Mutations in a minibinder against a Caenorhabditis nigoni F-box associated domain-containing protein

The starting design is an 84-residue minibinder that pairs its sixth strand with a strand of its target, an F-box associated domain-containing protein from Caenorhabditis nigoni. All structures and binding effects described here are computed, and none has been measured.

Target sequence: MKSEEIEIFLKMIKSASYTLAVNVDDKNYKFQRALGCKILNLHYRADWLEIDNILAREKNLFDISLYMLSDSQANGMLKQWINGNRSNVMFMKLYAEDTFSDAETFKDIVSKAWEPSEKDEGPEGSGETEKLACIRRKCDGQMAKVKIISNRLSFYFFG

Starting binder sequence: GTTTKTTKSKVKDDDDDDTLYLEIEQTVDGDDTKLILRIYDENGNFLYEFTFKVKSPKPKLSISSSNDDDDGDNSVTLRLDDDQ

In silico complex, binder last:
């Protein structure tokens, strides 16, 4: 898809929910406008969408799914929430190209292990490593839950 | 052969509260798919046309209003590549 086409498409077609599975031919192209959406699901590598400030830019966004991310991009998404001014996001689903490294994903992030209750032990899985952590937003101290299983990071915040 | 399907939809523009009418035409000819999106204003005047030519076996362009009876949110799906 040409960058010109995606630019015009997103300017003309306003929606509360987008599911976009496109590759943009210009690798230097960055869509930097607010979509004004509540739900955003970007399949494939989202190199054409500027995500470095997306939680601040998309004021109504509460559910975002991004695919084919690096550890650094996942780290950046968490830092946006931590350092942001009360983003509306409640759910993030981040998918790696392969797997997320716990160490790189949480690099320079203060977190605490979420301690499951006794009944939460044991039955959850066999053979998969699970990372369960809590992070705090700096502006108000509110907590969010982050879970990493292999190639998927799930973020939950219920204000 | 050639297969053609046409779908009509409408969306509200949140900024202006205007209604757009959309016409989606899909033509499949062998391995080639052509998707045409035509956009009209609330008075039926033509505004713009997108033409997407893809070799994907399952391209998708779907635009829906959540409901006509309420002020519901629109939903857009655009898939042009052969990956899922």
């Amino acid at each position: 898809m040409k960058s010109e086409e995606i630019e015009i498409f997103l300017k003309m077609i306003k929606s509360a929910s987008y599911t976009l599975a496109v590759n943009v031919d210009d690798k230097n192209y960055k869509f930097q406008r607010a979509l004004g959406c509540k739900i955003l699901n970007l399949h494939y590598r989202a190199d054409w969408l500027e995500i470095d400030n997306i939680l601040a830019r998309e004021k109504n966004l509460f559910d975002i799914s991004l695919y084919m991310l690096s550890d650094s991009q996942a780290n950046g998404m968490l830092k946006q929430w931590i350092n942001g001014n009360r983003s509306n996001v409640m759910f993030m689903k981040l998918y790696a190209e392969d797997t997320f490294s716990d160490a790189e994903t949480f690099k320079d992030i203060v977190s605490k292990a979420w301690e499951p209750s006794e009944k939460d032990e044991g039955p959850e899985g066999s053979g998969e490593t699970e990372k369960l952590a809590c992070i705090r937003r700096k502006c108000d101290g509110q907590m969010a839950k982050v879970k990493i299983i292999s190639n998927r990071l799930s973020f939950y915040f219920f204000g | 052969g050639t297969t053609t399907k046409t779908t009509k939809s409408k969306v509200k523009d949140d900024d202006d509260d205007d209604t757009l009418y959309l016409e989606i035409e899909q033509t499949v000819d062998g391995d080639d798919t052509k998707l045409i999106l035509r956009i009209y204003d609330e008075n039926g005047n033509f505004l713009y046309e997108f033409t997407f030519k893809v070799k994907s076996p399952k391209p998708k362009l779907s635009i829906s209003s959540s409901n006509d009876d309420d002020d519901g949110d629109n939903s857009v799906t655009l898939r042009l590549d052969d990956d899922q």

Binder Asn74, Val76, Leu78 and Leu80 form backbone hydrogen bonds along the target from Ala16 to Ala21. Binder Leu37, Ile39, Tyr48, Phe50 and Leu61 cover the target helix bearing Ile8, Phe9 and Met12. Each round mutates the parent sequence, meaning the best binder so far.

Round 1 combines Leu78Ser, Arg79Lys and Leu80Val, and predicted binding is far weaker. In the parent, this stretch at the end of strand 6 lies against target Met1, Phe9, Ala21 and Val22. The variant cannot be placed reliably. Shortening both leucines probably removes nonpolar packing, although no single mutation can be blamed.

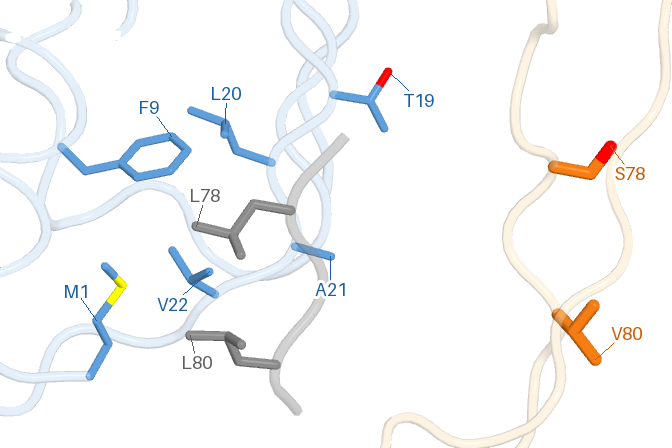
Leu78Ser and Leu80Val are overlaid on the parent pose near target Met1, Phe9 and Val22, with old side chains gray, new ones orange and target residues blue. In every panel, a dashed line is a polar contact in that particular model; the discussion ignores those that don't recur across predictions.

Round 2 tests Thr2Lys, which leaves predicted affinity about the same. Neither side chain at this strand 1 position makes a lasting contact with the target, and threonine stays.

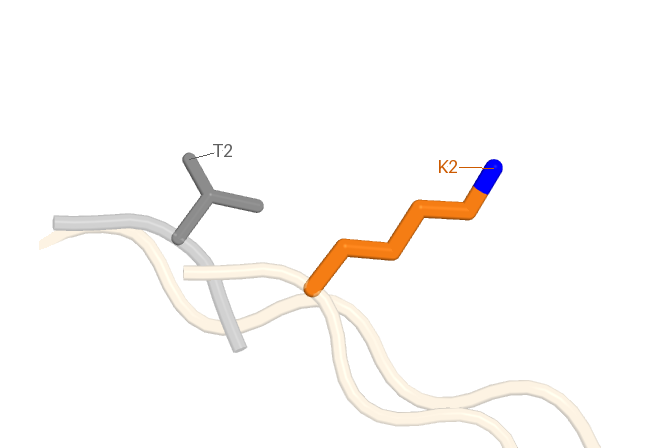
Thr2Lys is shown with the old binder overlaid on the new pose and no target residue nearby.

In round 3, Leu78Trp is expected to hurt binding severely. The leucine on strand 6 fits among target Met1, Phe9 and Val22, whereas the tryptophan variant has no dependable binding geometry. The indole ring is probably too bulky, suggesting that hydrophobicity alone is insufficient here.

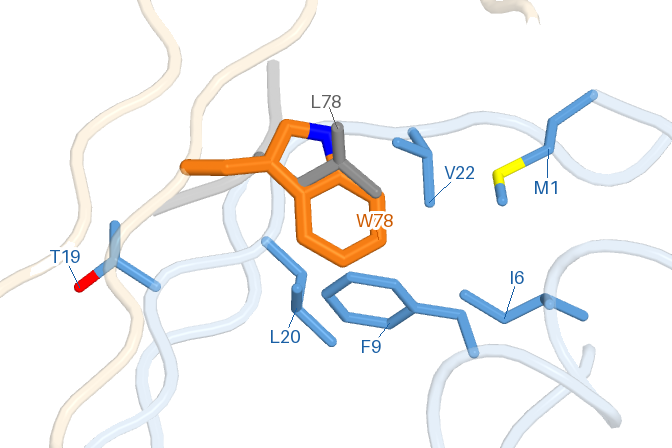
Leu78Trp is shown among target Met1, Ile6, Phe9 and Val22.

Round 4 introduces Ile63Val with no appreciable change in predicted binding. The isoleucine on strand 5 only grazes target Ile13, so the shorter valine gives up little. Binder Arg79 gains a hydrogen bond to target His43, but the starting design remains the parent sequence.

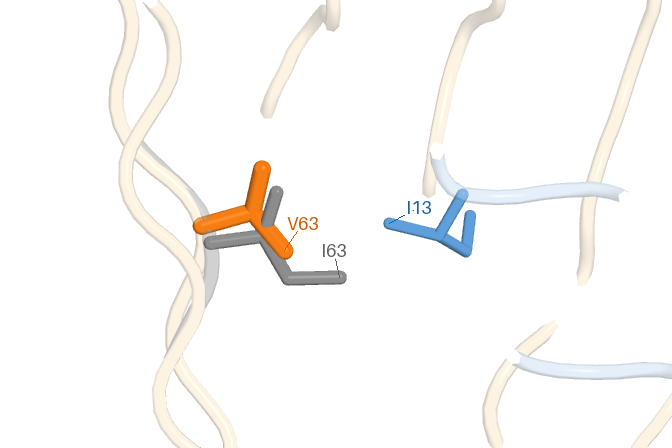
Ile63Val is shown beside target Ile13.

With Pro59Ala in round 5, predicted affinity increases. Neither residue at this loop position holds a contact with the target. Elsewhere, binder Asp81 loses its packing against target Asn23 and a hydrogen bond to that residue's backbone. Binder Arg79 bonds to target His43, as it did without benefit in round 4, so the contacts do not explain the gain. Ala59 is carried forward.

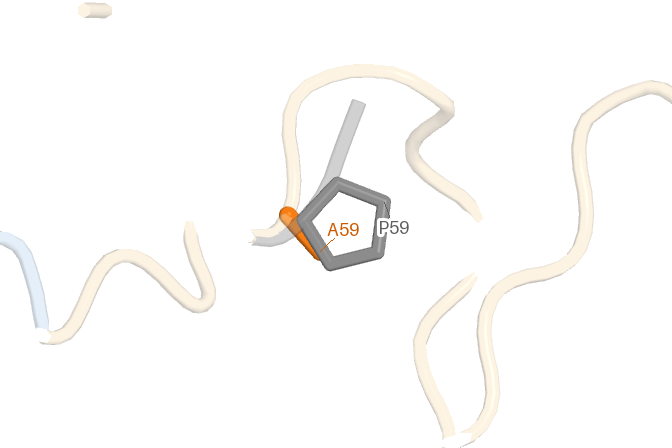
Pro59Ala is shown with no target residue close enough to draw.

Round 6 makes Asp83Glu, and predicted binding is essentially unchanged. The loop aspartate rests against target Tyr44, while the longer glutamate keeps the charge but only brushes that residue. The mutation is not kept.

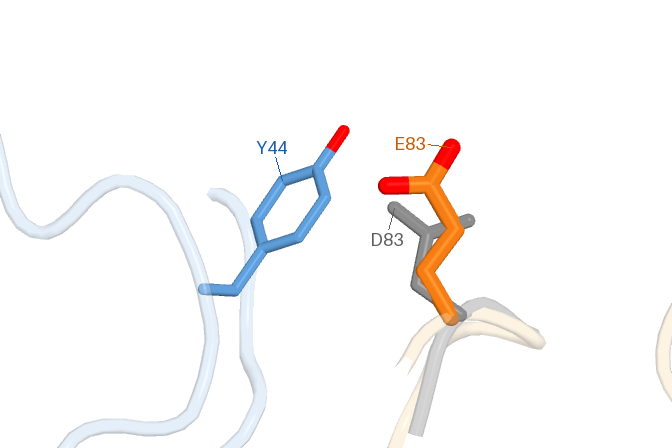
Asp83Glu is shown beside target Tyr44.

Asp14Ser, in round 7, is expected neither to help nor to hurt. The loop aspartate packs against target Lys14 and forms a salt bridge with it, and serine loses both interactions. The charge pair apparently contributes little, perhaps because water competes for both partners. The parent sequence keeps Asp14.

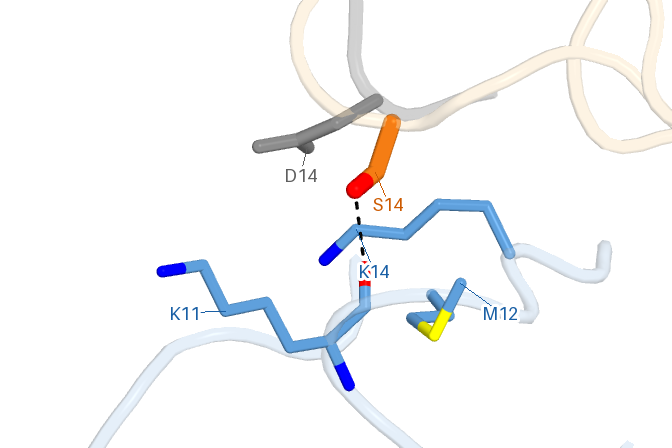
Asp14Ser is shown near target Lys11, Met12 and Lys14.

Round 8 brings together Val11Phe, Asp13Asn and Glu23Asp, and predicted binding is stronger. On strand 1, Val11 has no stable target contact, but the larger Phe11 reaches target Ile13 and Lys14. Binder Asp13 only skims target Lys14, whereas Asn13 packs against it and hydrogen bonds to the backbone of target Met12 and Lys14. Unlike a carboxylate, an amide can donate hydrogen bonds to backbone carbonyls. Binder position 23, on strand 2, stays out of contact.

Nearby, binder Asp14 now pairs its backbone with target Lys14 and lies against Ser15 and Ala16, while binder Asn74 loses its backbone pairing with Ala16. The broader contact with this target loop plausibly explains the gain, though the individual contributions are unresolved. All three mutations enter the parent sequence.

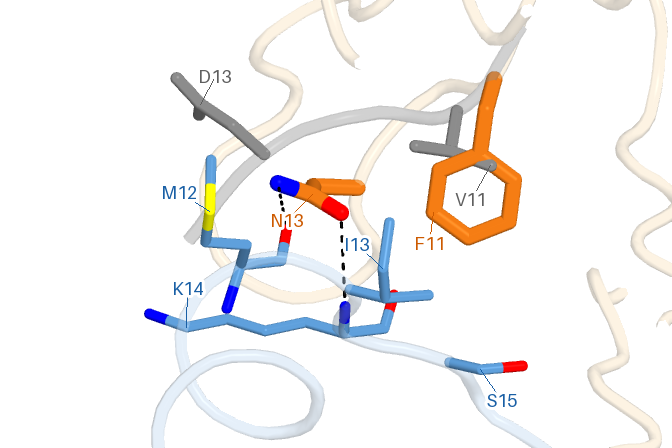
Val11Phe and Asp13Asn are shown near target Met12, Ile13, Lys14 and Ser15, with the old binder overlaid on the new pose.

Round 9 applies Leu22Ile, Val76Ala and Leu78Tyr, and predicted affinity decreases sharply. In the parent, Leu22 on strand 2 meets target Ile13, while Val76 and Leu78 both press on target Phe9. No reliable complex emerges for the variant. Alanine may leave a gap and tyrosine may crowd a nonpolar site, but the three effects cannot be separated.

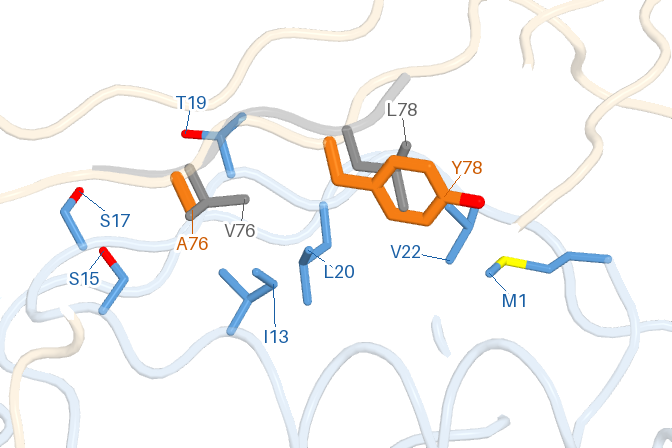
Val76Ala and Leu78Tyr are shown with target Met1, Ser15, Thr19 and Val22.

In round 10, Leu61Thr, Asn74Ser and Leu78Tyr give much weaker predicted binding. The parent's Leu61, on strand 5, touches target Phe9, and its loop residue Asn74 hydrogen bonds to target Ser15, Ala16 and Ser17. The variant's placement is too uncertain to assign contacts. Every variant that replaces Leu78 shares this problem, although only Leu78Trp tests that position alone.

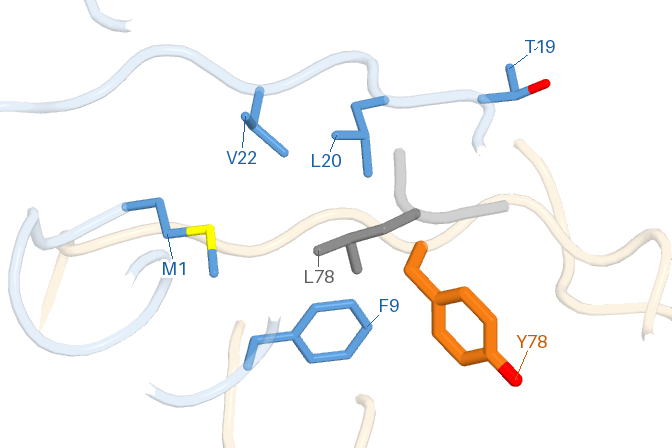
Leu78Tyr is overlaid on the parent pose near target Met1, Phe9 and Val22.

Round 11 tests Asp14Val, which is expected to help binding. Valine preserves the backbone pairing with target Lys14 and the contacts with Ser15 and Ala16, and adds packing against Lys14. Binder Phe11 also reaches target Ser15. Since serine brought no benefit in an earlier parent, the gain probably reflects nonpolar packing more than removal of the charge. Val14 is retained.

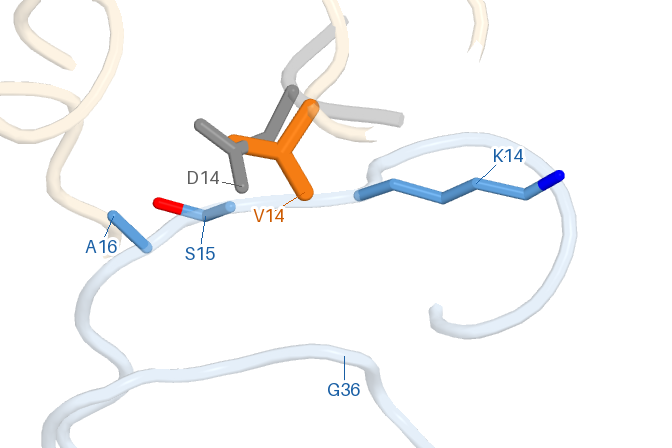
Asp14Val is shown with target Lys14, Ser15 and Ala16.

Round 12 combines Phe11Val, Asn13Asp and Val14Asp, producing a large decrease in predicted affinity. With these starting residues restored, Val11 and Asp14 scarcely reach target Lys14, and position 13 loses its hydrogen bonds. Binder Asp73 regains a salt bridge to target Lys38, and binder Asn74 its backbone pairing with target Ala16, without compensating. Asp23 is still present, which supports attributing the recent gains to the residues facing the target loop. The parent sequence stands.

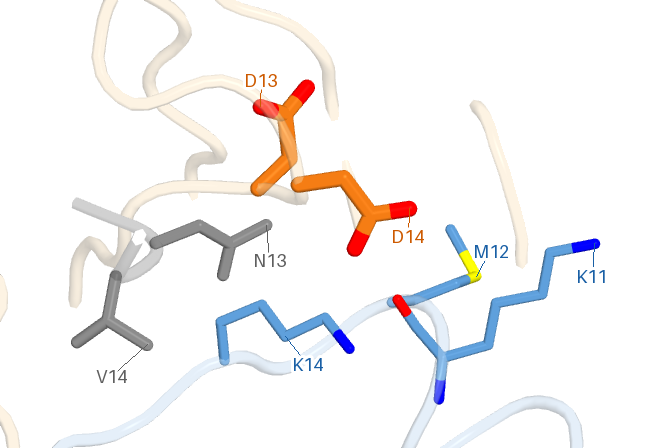
Asn13Asp and Val14Asp are shown near target Lys11, Met12 and Lys14, with the old binder overlaid on the new pose.

Asp18Glu, Tyr48Gln and Arg79Leu, in round 13, leave predicted binding about level. Position 18 on strand 2 has no persistent contact in either form. Gln48 on strand 4 meets target Ile8 and Met12 as tyrosine does, and Leu79 takes over arginine's packing against target Ala21. Preserving these contacts may explain the tolerance, even though binder Leu61 loses touch with target Phe9. None of the three is adopted.

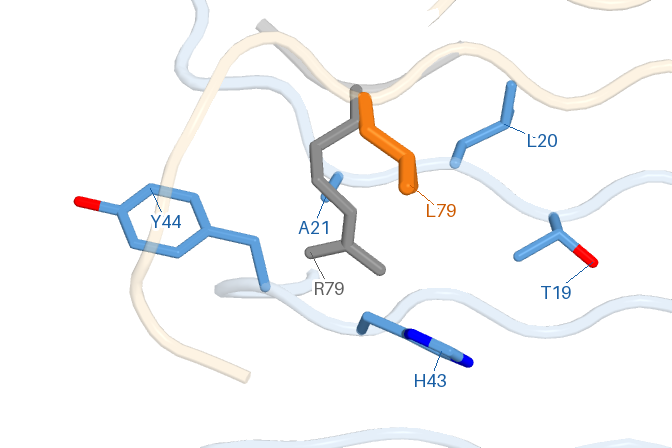
Arg79Leu is shown near target Thr19, Ala21, His43 and Tyr44.

Round 14 introduces Tyr21Leu, with little effect on predicted affinity. Neither residue at this strand 2 position engages the target, and tyrosine remains.

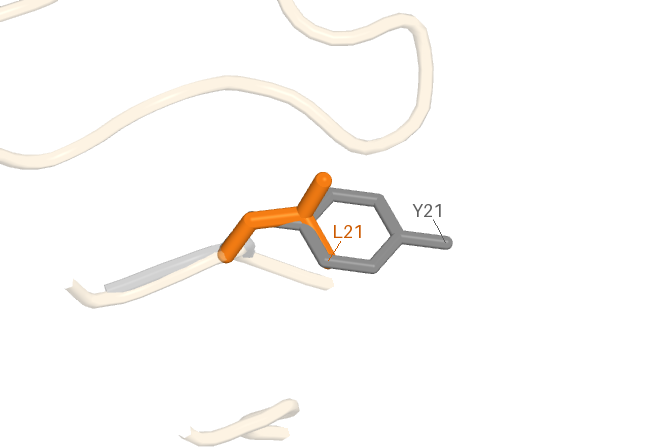
Tyr21Leu is shown with no target residue in range.

After Leu80Phe in round 15, predicted binding is comparable to the parent's. Both residues, just beyond strand 6, contact target Met1 and Val22 and pair with the backbone of Ala21. Binder Phe52 also gains contact with target Glu5. This loop position seems to have room for an aromatic ring without profiting from it, and leucine is kept.

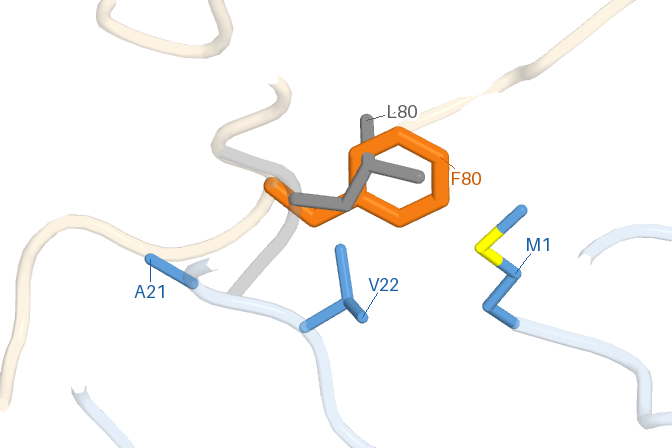
Leu80Phe is shown with target Met1, Ala21 and Val22.

The best design overall comes from round 11 and carries Val11Phe, Asp13Asn, Asp14Val, Glu23Asp and Pro59Ala. Its predicted binding is far stronger than that of the starting design, and its interface is modelled with confidence.

Final binder sequence: GTTTKTTKSKFKNVDDDDTLYLDIEQTVDGDDTKLILRIYDENGNFLYEFTFKVKSPKAKLSISSSNDDDDGDNSVTLRLDDDQ

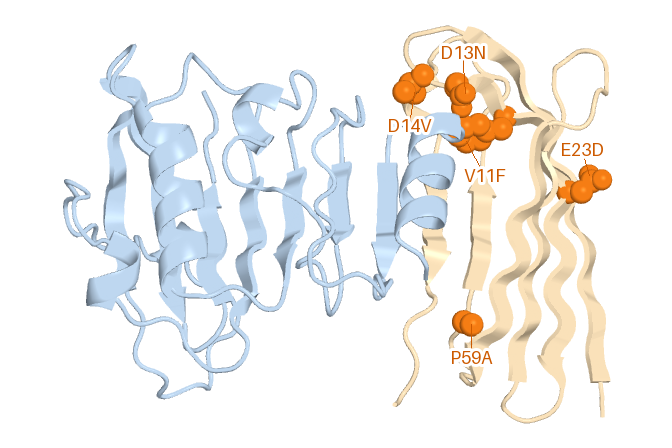
The whole final complex is shown with the target pale blue, the binder pale orange and side chains that differ from the start as orange spheres.

For this target, the predictions favor a binder that pairs its backbone with target Ser17, Thr19 and Ala21 and covers the neighboring helix with largely nonpolar side chains. Binder Leu37, Phe50, Val76 and Leu78 gather around target Phe9. Position 78 appears to need leucine's size and character, whereas position 80 accepts leucine or phenylalanine. Along target Met12 to Ala16, the favored binder combination is an aromatic ring at 11, a hydrogen-bonding amide at 13 and a small branched nonpolar residue at 14. Alanine is preferred to proline at binder position 59, for reasons that remain unclear. The predictions argue against tryptophan at 78, against combined mutations that disturb the packing around target Phe9, and against returning to the smaller and acidic residues opposite the target's Lys14 loop.